# Mutational analysis of an antibody Fv designed against glutaredoxin

The target was glutaredoxin from Actinomycetes, with the sequence: MGEIVLYGADWCGDCRRAKAWLREHEVPFTEVDVEHDDAARDRAVEIAGGRRNIPVIVLPDGQVLVEPTNVQLAAAVNG

The starting Fv, numbered sequentially along each chain, was: VH: QVHLVQSGAEVKEPGSSVTVSCKASGGNFRTQPTSWVRQAPGQGLEWMGGILLVLETVTSAQRFQGRVTFTADESTTTVYMDLSSLRSDDTAVYYCARGAMLDLGGNILRLSFALGSWGQGTLVTVSS VL: EIVMTQSPATLSLSSGERATLSCRASRSVKKYVAWYQQKPGQAPRLLIYDGRPYETGFSARFAGSGSGTEFTLTISSLQSEDSAIYYCQQRLIFSSLTFGQGTKVEIK

This is the structural model for those sequences.
């Protein structure tokens, strides 16, 4: 629970953008593939309150960001 | 509205174990964390640990690691706390408490760790 | 472990006065502090989380503030029903939630 978890897929542009931001800012995270894992996909939807959008990004402080902008991601990480 | 009902009071011998149950109704059993908090007579609140099913997370405060186990039964929406190797300073009221849900609107949500709903408490007395 | 230290231990004030309760964290907990009220024989009750009221009617007189390591709970006009013990709790991450030792508020 001490690390950011990103639920996403390789084809997802927003997922690639969010991961690029995290890497550029040296923020460690674990990626979970939701395309090839039905259980992971169902869990991501559950965490997101029923939303199917990706990425779903879970922070250790309990924040859940669904398809966030880089501004929103920065605010959550730094705030 | 979340409602939490705990099992009844227990009197235990030193060295034994106790299980306290906490049945939840209302809310979301998987996305709202359940914490356990105890309070010895005349003392403050002590967080023991808890469970958050959606993240597959079970945790305990360091001072209880090795003695406390938290489990959940989704079919009955019940969480259990097992405390072993009881001693007289484990005499306390044991509370279960459920995290408050926050929805910040839009695409930002929060899994709340603030304890919005509390069970009625279970007195566990460890005789000496 | 993050230690939460409350002061004062007891606060005795007259009805209508403003009470200020302090809570200090041993390291930054950002804004993730909750405040609870506990009356004798009752379970604690959530008042304030992250500086925001949990329930609307209650919150008119209670305000939480602070971030980082220094937090306050303010009761703007004490009433007899406010006599209780108040606890702060850091809730930075689920794996480590700790309470302060409590501040007893008494009405003279």
């Amino acid at each position: 629970m001490g690390e950011i978890v990103l639920y996403g897929a390789d084809w997802c542009g927003d997922c690639r953008r969010a991961k690029a931001w995290l890497r550029e800012h040296e923020v460690p995270f674990t990626e979970v593939d939701v395309e090839h894992d039905d259980a992971a996909r169902d869990r991501a939807v559950e965490i997101a309150g029923g939303r199917r959008n990706i990425p779903v990004i879970v922070l250790p402080d309990g924040q859940v960001l669904v398809e966030p902008t880089n501004v929103q991601l920065a605010a959550a990480v730094n705030g | 509205q979340v409602h939490l009902v705990q099992s009844g009071a227990e009197v235990k011998e030193p060295g034994s174990s106790v299980t306290v149950s906490c049945k939840a109704s209302g809310g979301n059993f998987r996305t709202q964390p359940t914490s356990w908090v105890r309070q010895a007579p005349g003392q403050g609140l002590e967080w023991m640990g808890g469970i958050l099913l959606v993240l597959e997370t079970v945790t305990s405060a360091q001072r209880f690691q090795g003695r406390v186990t938290f489990t959940a039964d989704e079919s009955t929406t019940t969480v259990y706390m097992d405390l072993s190797s009881l001693r007289s300073d484990d005499t306390a009221v044991y509370y279960c408490a459920r995290g408050a849900m926050l929805d910040l609107g839009g695409n930002i949500l929060r899994l709340s760790f603030a304890l919005g709903s509390w069970g009625q408490g279970t007195l566990v007395t460890v005789s000496s | 472990e993050i230690v939460m230290t409350q002061s004062p231990a007891t606060l005795s004030l007259s009805s209508g006065e403003r009470a200020t309760l302090s809570c200090r964290a041993s390291r930054s907990v950002k804004k993730y502090v909750a405040w609870y009220q506990q009356k004798p024989g009752q379970a604690p009750r959530l008042l304030i989380y992250d500086g925001r009221p949990y329930e609307t009617g209650f919150s008119a007189r209670f305000a939480g503030s602070g971030s980082g390591t220094e937090f306050t709970l303010t009761i703007s006009s004490l009433q007899s029903e406010d006599s209780a013990i108040y606890y702060c709790q850091q809730r930075l991450i689920f794996s480590s939630l700790t309470f302060g030792q409590g501040t007893k508020v008494e009405i003279k």

All structures, and every judgement of a mutation's effect on binding, were computed rather than measured.

## 1. Heavy T57D

The first variant placed aspartate at heavy T57, a CDR-H2 residue with no stable target contact. Predicted affinity was essentially unchanged, and the starting design remained the parent. The aspartate only grazed target M1, suggesting that this position was too peripheral for the added charge to matter.

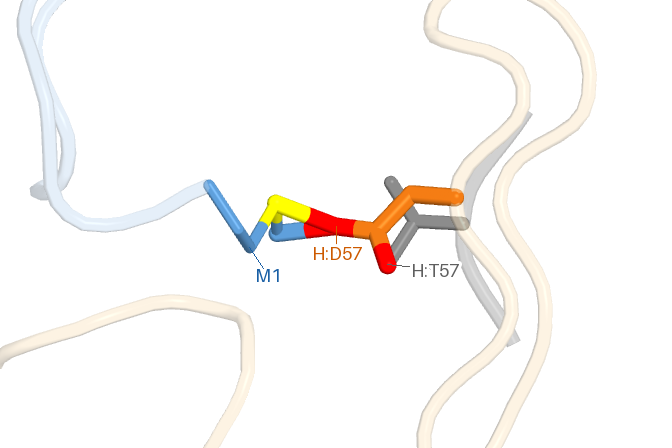
Heavy T57D beside target M1, with the old side chain in gray, the new one in orange and the target in blue. These views use one predicted model apiece and draw its polar contacts as dashes; the text counts only contacts that most of the models share.

## 2. Heavy R110P

Heavy R110 in CDR-H3, which hydrogen-bonded to the backbone of target D61, was changed to proline. The result was a large predicted loss. The variant could not be placed reliably on the target, so its contacts were unknown. In the parent, the flanking heavy L109 and L111 paired their backbones with a target strand, and proline's constrained ring may have disrupted that arrangement.

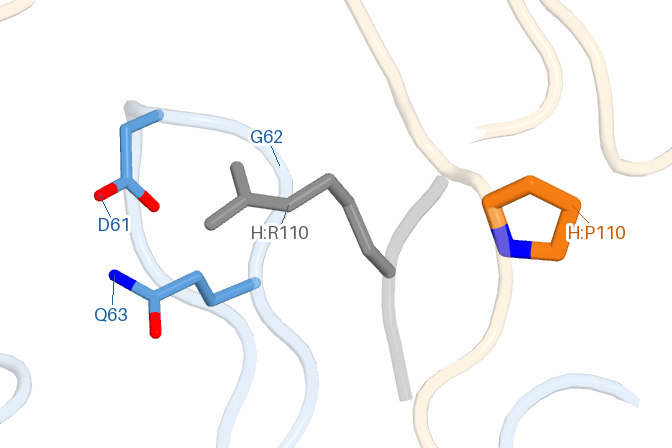
Heavy R110P with target D61, G62 and Q63.

## 3. Heavy G106S

Serine replaced heavy G106, a CDR-H3 residue whose backbone hydrogen-bonded to target R51. The modelled interface improved, and this variant became the parent.

The backbone bond persisted, while heavy D103 gained a salt bridge to target R51 and heavy M101 packed against target I47. Heavy R110 lost its hydrogen bond to target D61, and heavy F113 its packing there. Because serine is less flexible than glycine, it may have favored a loop shape that presented its neighbors better.

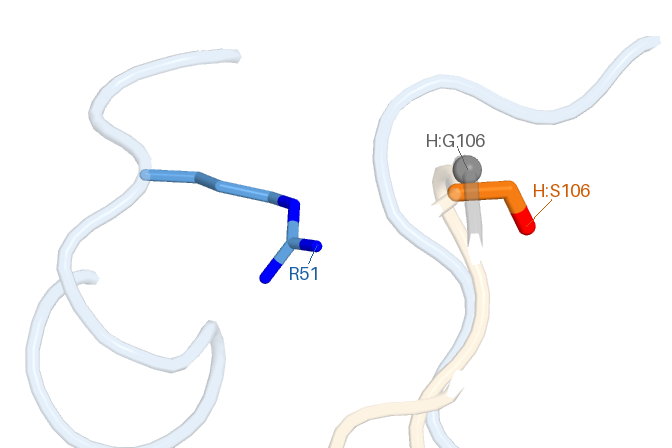
Heavy G106S with target R51.

## 4. Light I93S

In CDR-L3, light I93 rested against P60 in a target loop and was mutated to serine. This was predicted to impair binding and was not kept. The serine hydrogen-bonded to the backbone of target M1 but gave up the packing on P60, and several heavy-chain contacts shifted. The polar bond apparently did not compensate for the lost nonpolar contact with the proline ring.

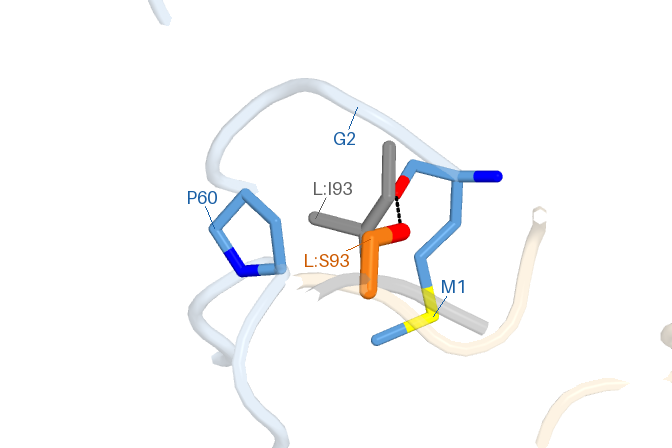
Light I93S with target M1, G2 and P60.

## 5. Heavy D103S

Heavy D103, the CDR-H3 residue now forming a salt bridge with target R51, was exchanged for serine. Predicted affinity was lower than the parent's. Serine made no lasting target contact, and heavy M101 came away from target I47. A short, neutral side chain was probably a poor substitute for a carboxylate opposite the positively charged arginine.

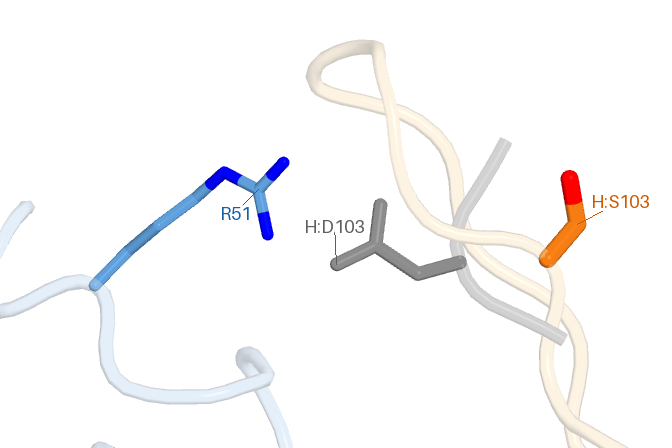
Heavy D103S with target R51.

## 6. Heavy D103W

Tryptophan was then tried in place of the same aspartate, the partner of target R51. The modelled interface deteriorated sharply. The indole merely brushed target G49, and the salt bridge was gone. Both replacements thus pointed to the value of the negative charge, with tryptophan perhaps paying a further price for bulk that found little to pack against.

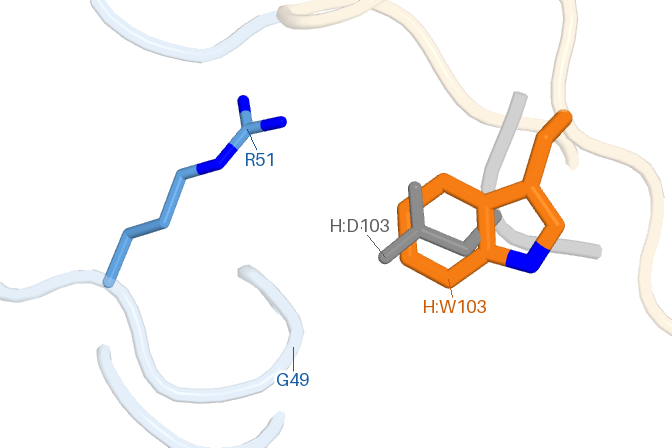
Heavy D103W with target G49 and R51.

## 7. Heavy L109M

Methionine was substituted for heavy L109 in CDR-H3, which packed against target A48 and V64 and shared a backbone hydrogen bond with V64. The mutation was expected to hurt binding, so leucine stayed. Methionine kept those contacts, but the heavy D103 salt bridge and heavy M101 packing disappeared. The local contacts did not explain the result, although a more flexible side chain may have anchored the loop less firmly.

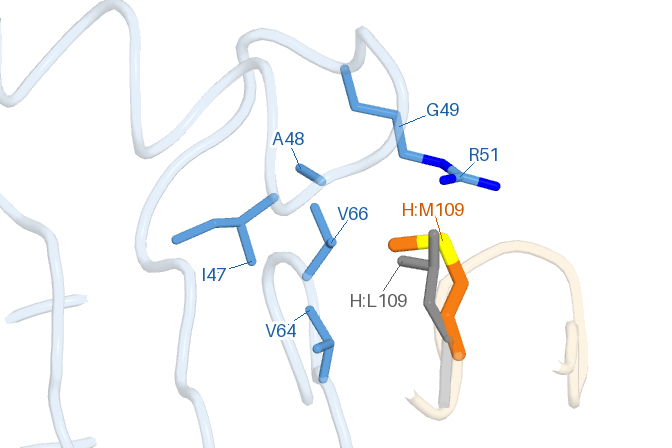
Heavy L109M with target I47, A48, G49, R51, V64 and V66.

## 8. Heavy R30I

Heavy R30 in CDR-H1 lay against E46 on a target helix and formed a salt bridge with it. Changing the arginine to isoleucine made predicted affinity much lower. Isoleucine packed against target R43 and E46 but could not pair with the glutamate's charge. Heavy T31 and V54 also lost their packing on E46, and heavy L55 its packing on target I47. Although other contacts formed, the salt bridge seemed important for aligning these loops on the helix.

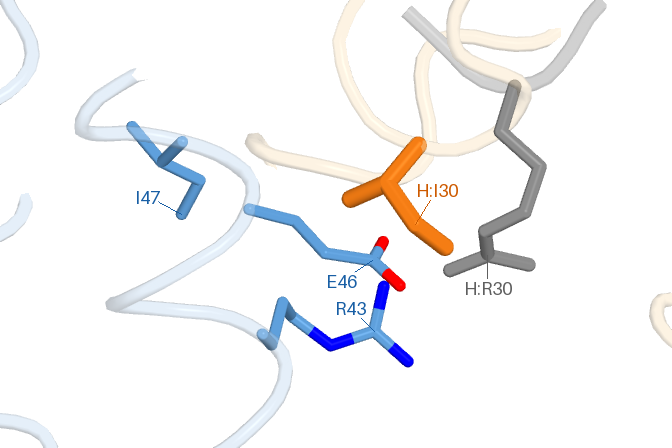
Heavy R30I with target R43, E46 and I47.

## 9. Heavy N107G

Glycine replaced heavy N107 in CDR-H3. The asparagine had packed against target V66, bonded to its backbone through both main chain and side chain, and hydrogen-bonded to target Q72. The mutation was predicted to impair binding severely. Glycine held none of these contacts, and heavy D103 and S106 both let go of target R51. Removing the side chain while freeing the backbone probably loosened this whole stretch of the loop.

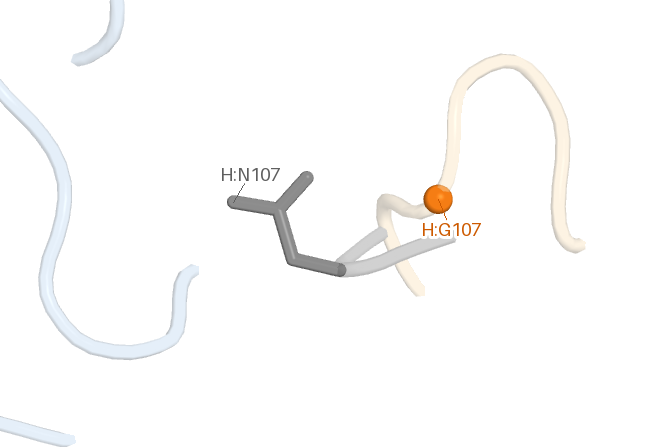
Heavy N107G, with the old binder laid onto the new pose and no target residue near enough to draw.

## 10. Heavy I108H

The adjacent heavy I108, which packed against L65 on a target strand, was mutated to histidine. A predicted loss followed, and the parent was retained. Histidine still contacted L65 and added a hydrogen bond to target Q63, against which heavy R110 now also packed. These additions did not account for the outcome; possibly the polar ring was a poorer partner for the target leucine than isoleucine had been.

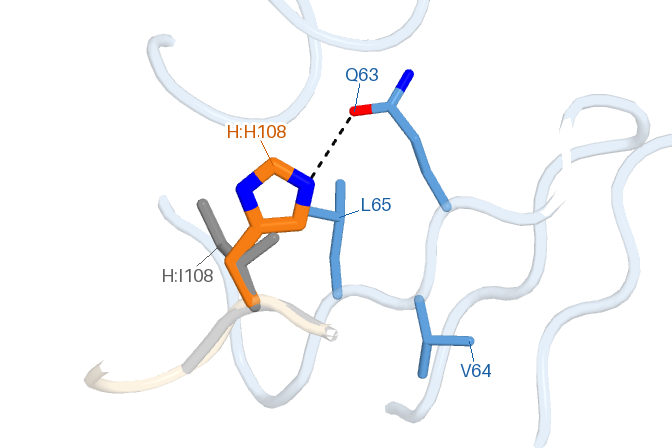
Heavy I108H with target Q63, V64 and L65.

## 11. Heavy F113L

Heavy F113 in CDR-H3 lay against target G62 and was changed to leucine. The modelled interface deteriorated greatly. Leucine made only glancing contact with target D61, and heavy M101 and D103 lost their target contacts. Glycine leaves the backbone exposed, and a flat aromatic ring probably covered that surface in a way the smaller, branched leucine could not.

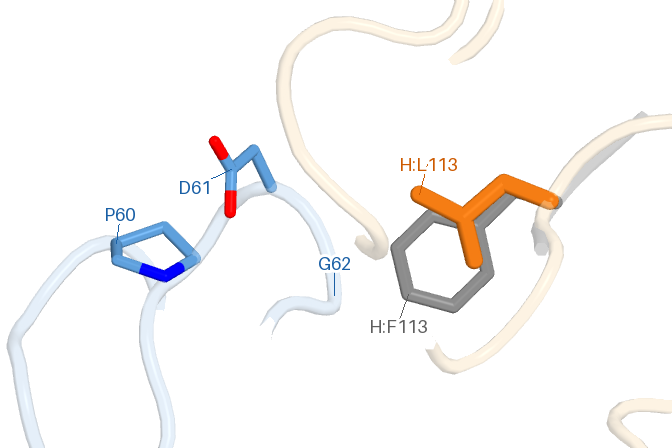
Heavy F113L with target P60, D61 and G62.

## 12. Heavy L55Y

Tyrosine was introduced at heavy L55, a CDR-H2 residue nestled against target I47 and V58. Predicted affinity fell relative to the parent. Tyrosine reached the same residues, but heavy L111 lost its packing on target V64, as did heavy M101 on I47. The larger ring may have crowded CDR-H3 away from this shared hydrophobic surface.

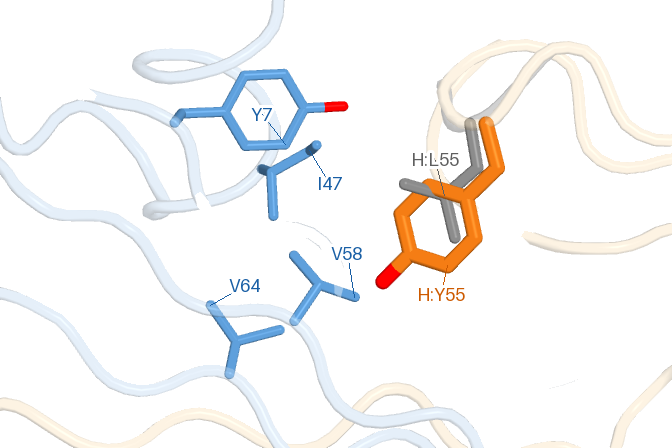
Heavy L55Y with target Y7, I47, V58 and V64.

## 13. Heavy L109I

Heavy L109, in contact with target A48 and V64, was this time replaced by its isomer isoleucine. The change was predicted to impair binding. The backbone bond and the contact with A48 survived, but packing on V64 was lost, along with the heavy M101 and D103 contacts. Together with the methionine variant, this suggested that the site favored leucine's particular shape over hydrophobicity alone.

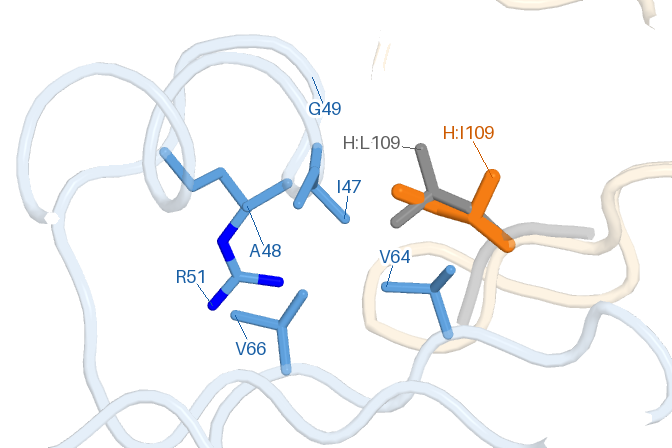
Heavy L109I with target I47, A48, G49, R51, V64 and V66.

## 14. Heavy T31A

In CDR-H1, heavy T31 packed against target E46 and was shortened to alanine. The outcome was a predicted loss, leaving the parent in place. Alanine had no persistent target contact, and heavy M101 and D103 again disengaged. Threonine's extra reach probably helped support the binder against the helix.

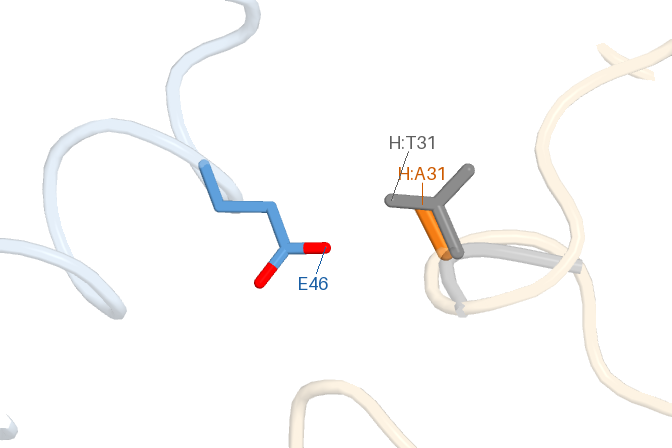
Heavy T31A with target E46.

## 15. Heavy R110L

Leucine replaced heavy R110, which in the current parent only skimmed target D61, G62 and Q63. Predicted affinity was higher, and the mutation was carried forward alongside heavy G106S.

Leucine packed against target G62 and Q63, and light R91 gained a hydrogen bond to the backbone of target D61. The heavy S106 backbone switched from target R51 to Q72, while the heavy N107 side chain traded its bonds to target Q72 and V66 for one to R51. Leucine probably fitted the strand more closely than the long, mobile arginine, without restricting the backbone as proline would.

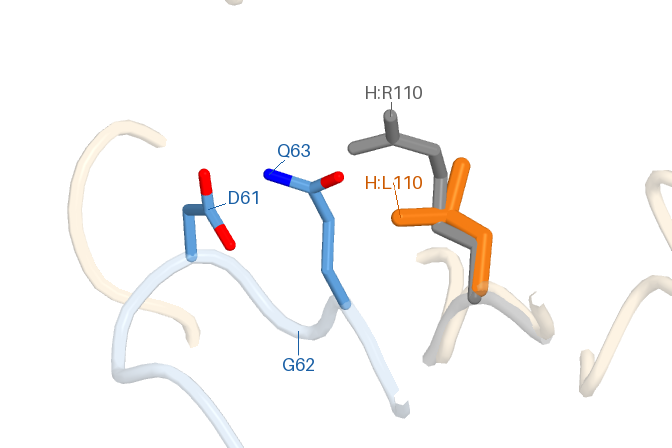
Heavy R110L with target D61, G62 and Q63.

## 16. Heavy S112L

Heavy S112, a CDR-H3 residue without a stable target contact, was mutated to leucine. This was predicted to improve binding, and the variant became the new parent. Leucine did not engage the target either, although the neighboring heavy F113 regained its packing on target D61. Direct contacts therefore offered no explanation, and the benefit may have come from a change in the loop's shape or internal support.

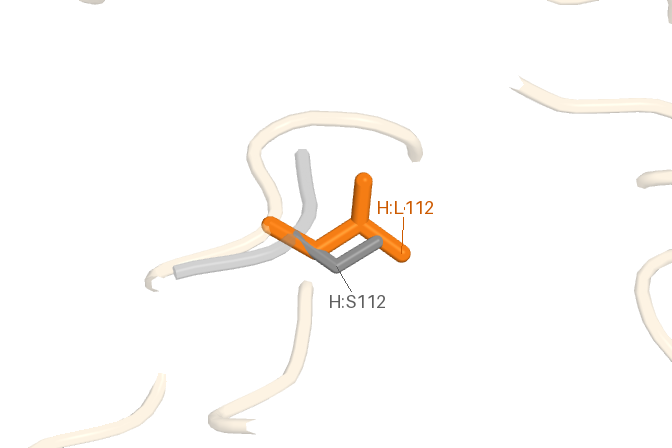
Heavy S112L, with no target residue near enough to draw.

## 17. Light I93T

Light I93, still resting on target P60, was exchanged for threonine. The modelled interface was about as good as before, and the parent was kept. Threonine preserved the packing that serine had lost. Its branched side chain retains a methyl group, which apparently supplied enough nonpolar surface for the proline.

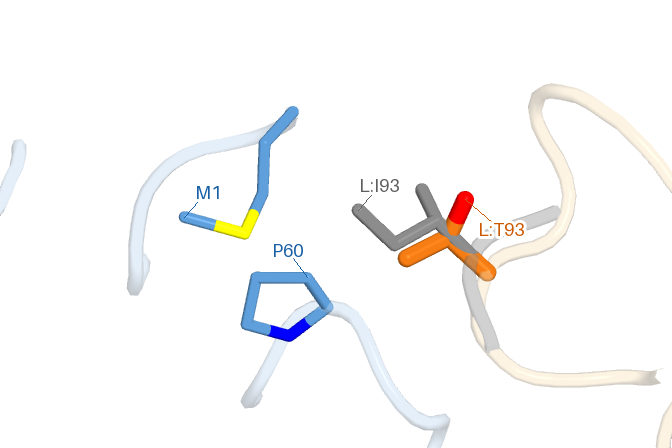
Light I93T with target M1 and P60.

## The final design and what the predictions favor

The best design carried heavy G106S, R110L and S112L. Its interface was modelled with confidence, and its predicted affinity was much higher than that of the starting Fv.

Its sequence was: VH: QVHLVQSGAEVKEPGSSVTVSCKASGGNFRTQPTSWVRQAPGQGLEWMGGILLVLETVTSAQRFQGRVTFTADESTTTVYMDLSSLRSDDTAVYYCARGAMLDLGSNILLLLFALGSWGQGTLVTVSS VL: EIVMTQSPATLSLSSGERATLSCRASRSVKKYVAWYQQKPGQAPRLLIYDGRPYETGFSARFAGSGSGTEFTLTISSLQSEDSAIYYCQQRLIFSSLTFGQGTKVEIK

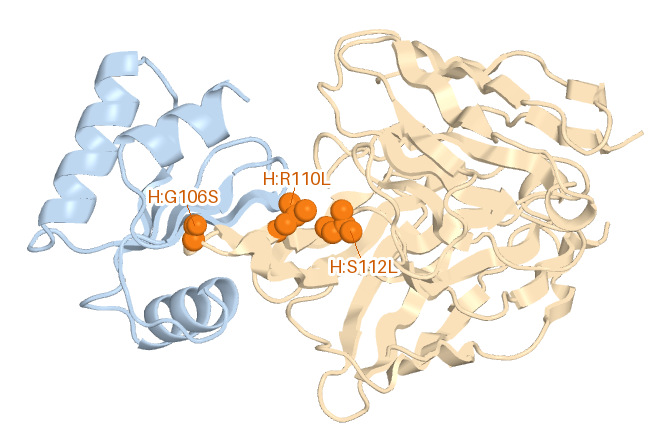
The whole final complex, with the target in pale blue, the binder in pale orange and the side chains changed by heavy G106S, R110L and S112L as orange spheres.

The predictions favored a CDR-H3 lying along the target strand from G62 to V66, held by backbone hydrogen bonds from heavy N107, L109 and L111. The preferred heavy-chain side chains were a hydrogen-bonding asparagine at 107, nonpolar isoleucine at 108, leucine at 109 and 110, and an aromatic ring at 113. Serine at heavy 106 and leucine at heavy 112 were also expected to help, probably indirectly.

Around this core, the models favored complementary charges, with arginine at heavy 30 facing target E46 and aspartate at heavy 103 facing target R51. Heavy E56 similarly paired with target R43, though it was never varied. Threonine at heavy 31 and leucine at heavy 55 suited the target helix, while either isoleucine or threonine at light 93 served against target P60.

On these predictions, the changes to avoid were removing the tested salt bridges, placing glycine at heavy 107 or proline at heavy 110, enlarging heavy 55 to tyrosine, and trimming side chains until they lost their packing. Even conservative replacements of heavy L109 were disfavored, suggesting that this target asked for matching shape as well as matching chemistry.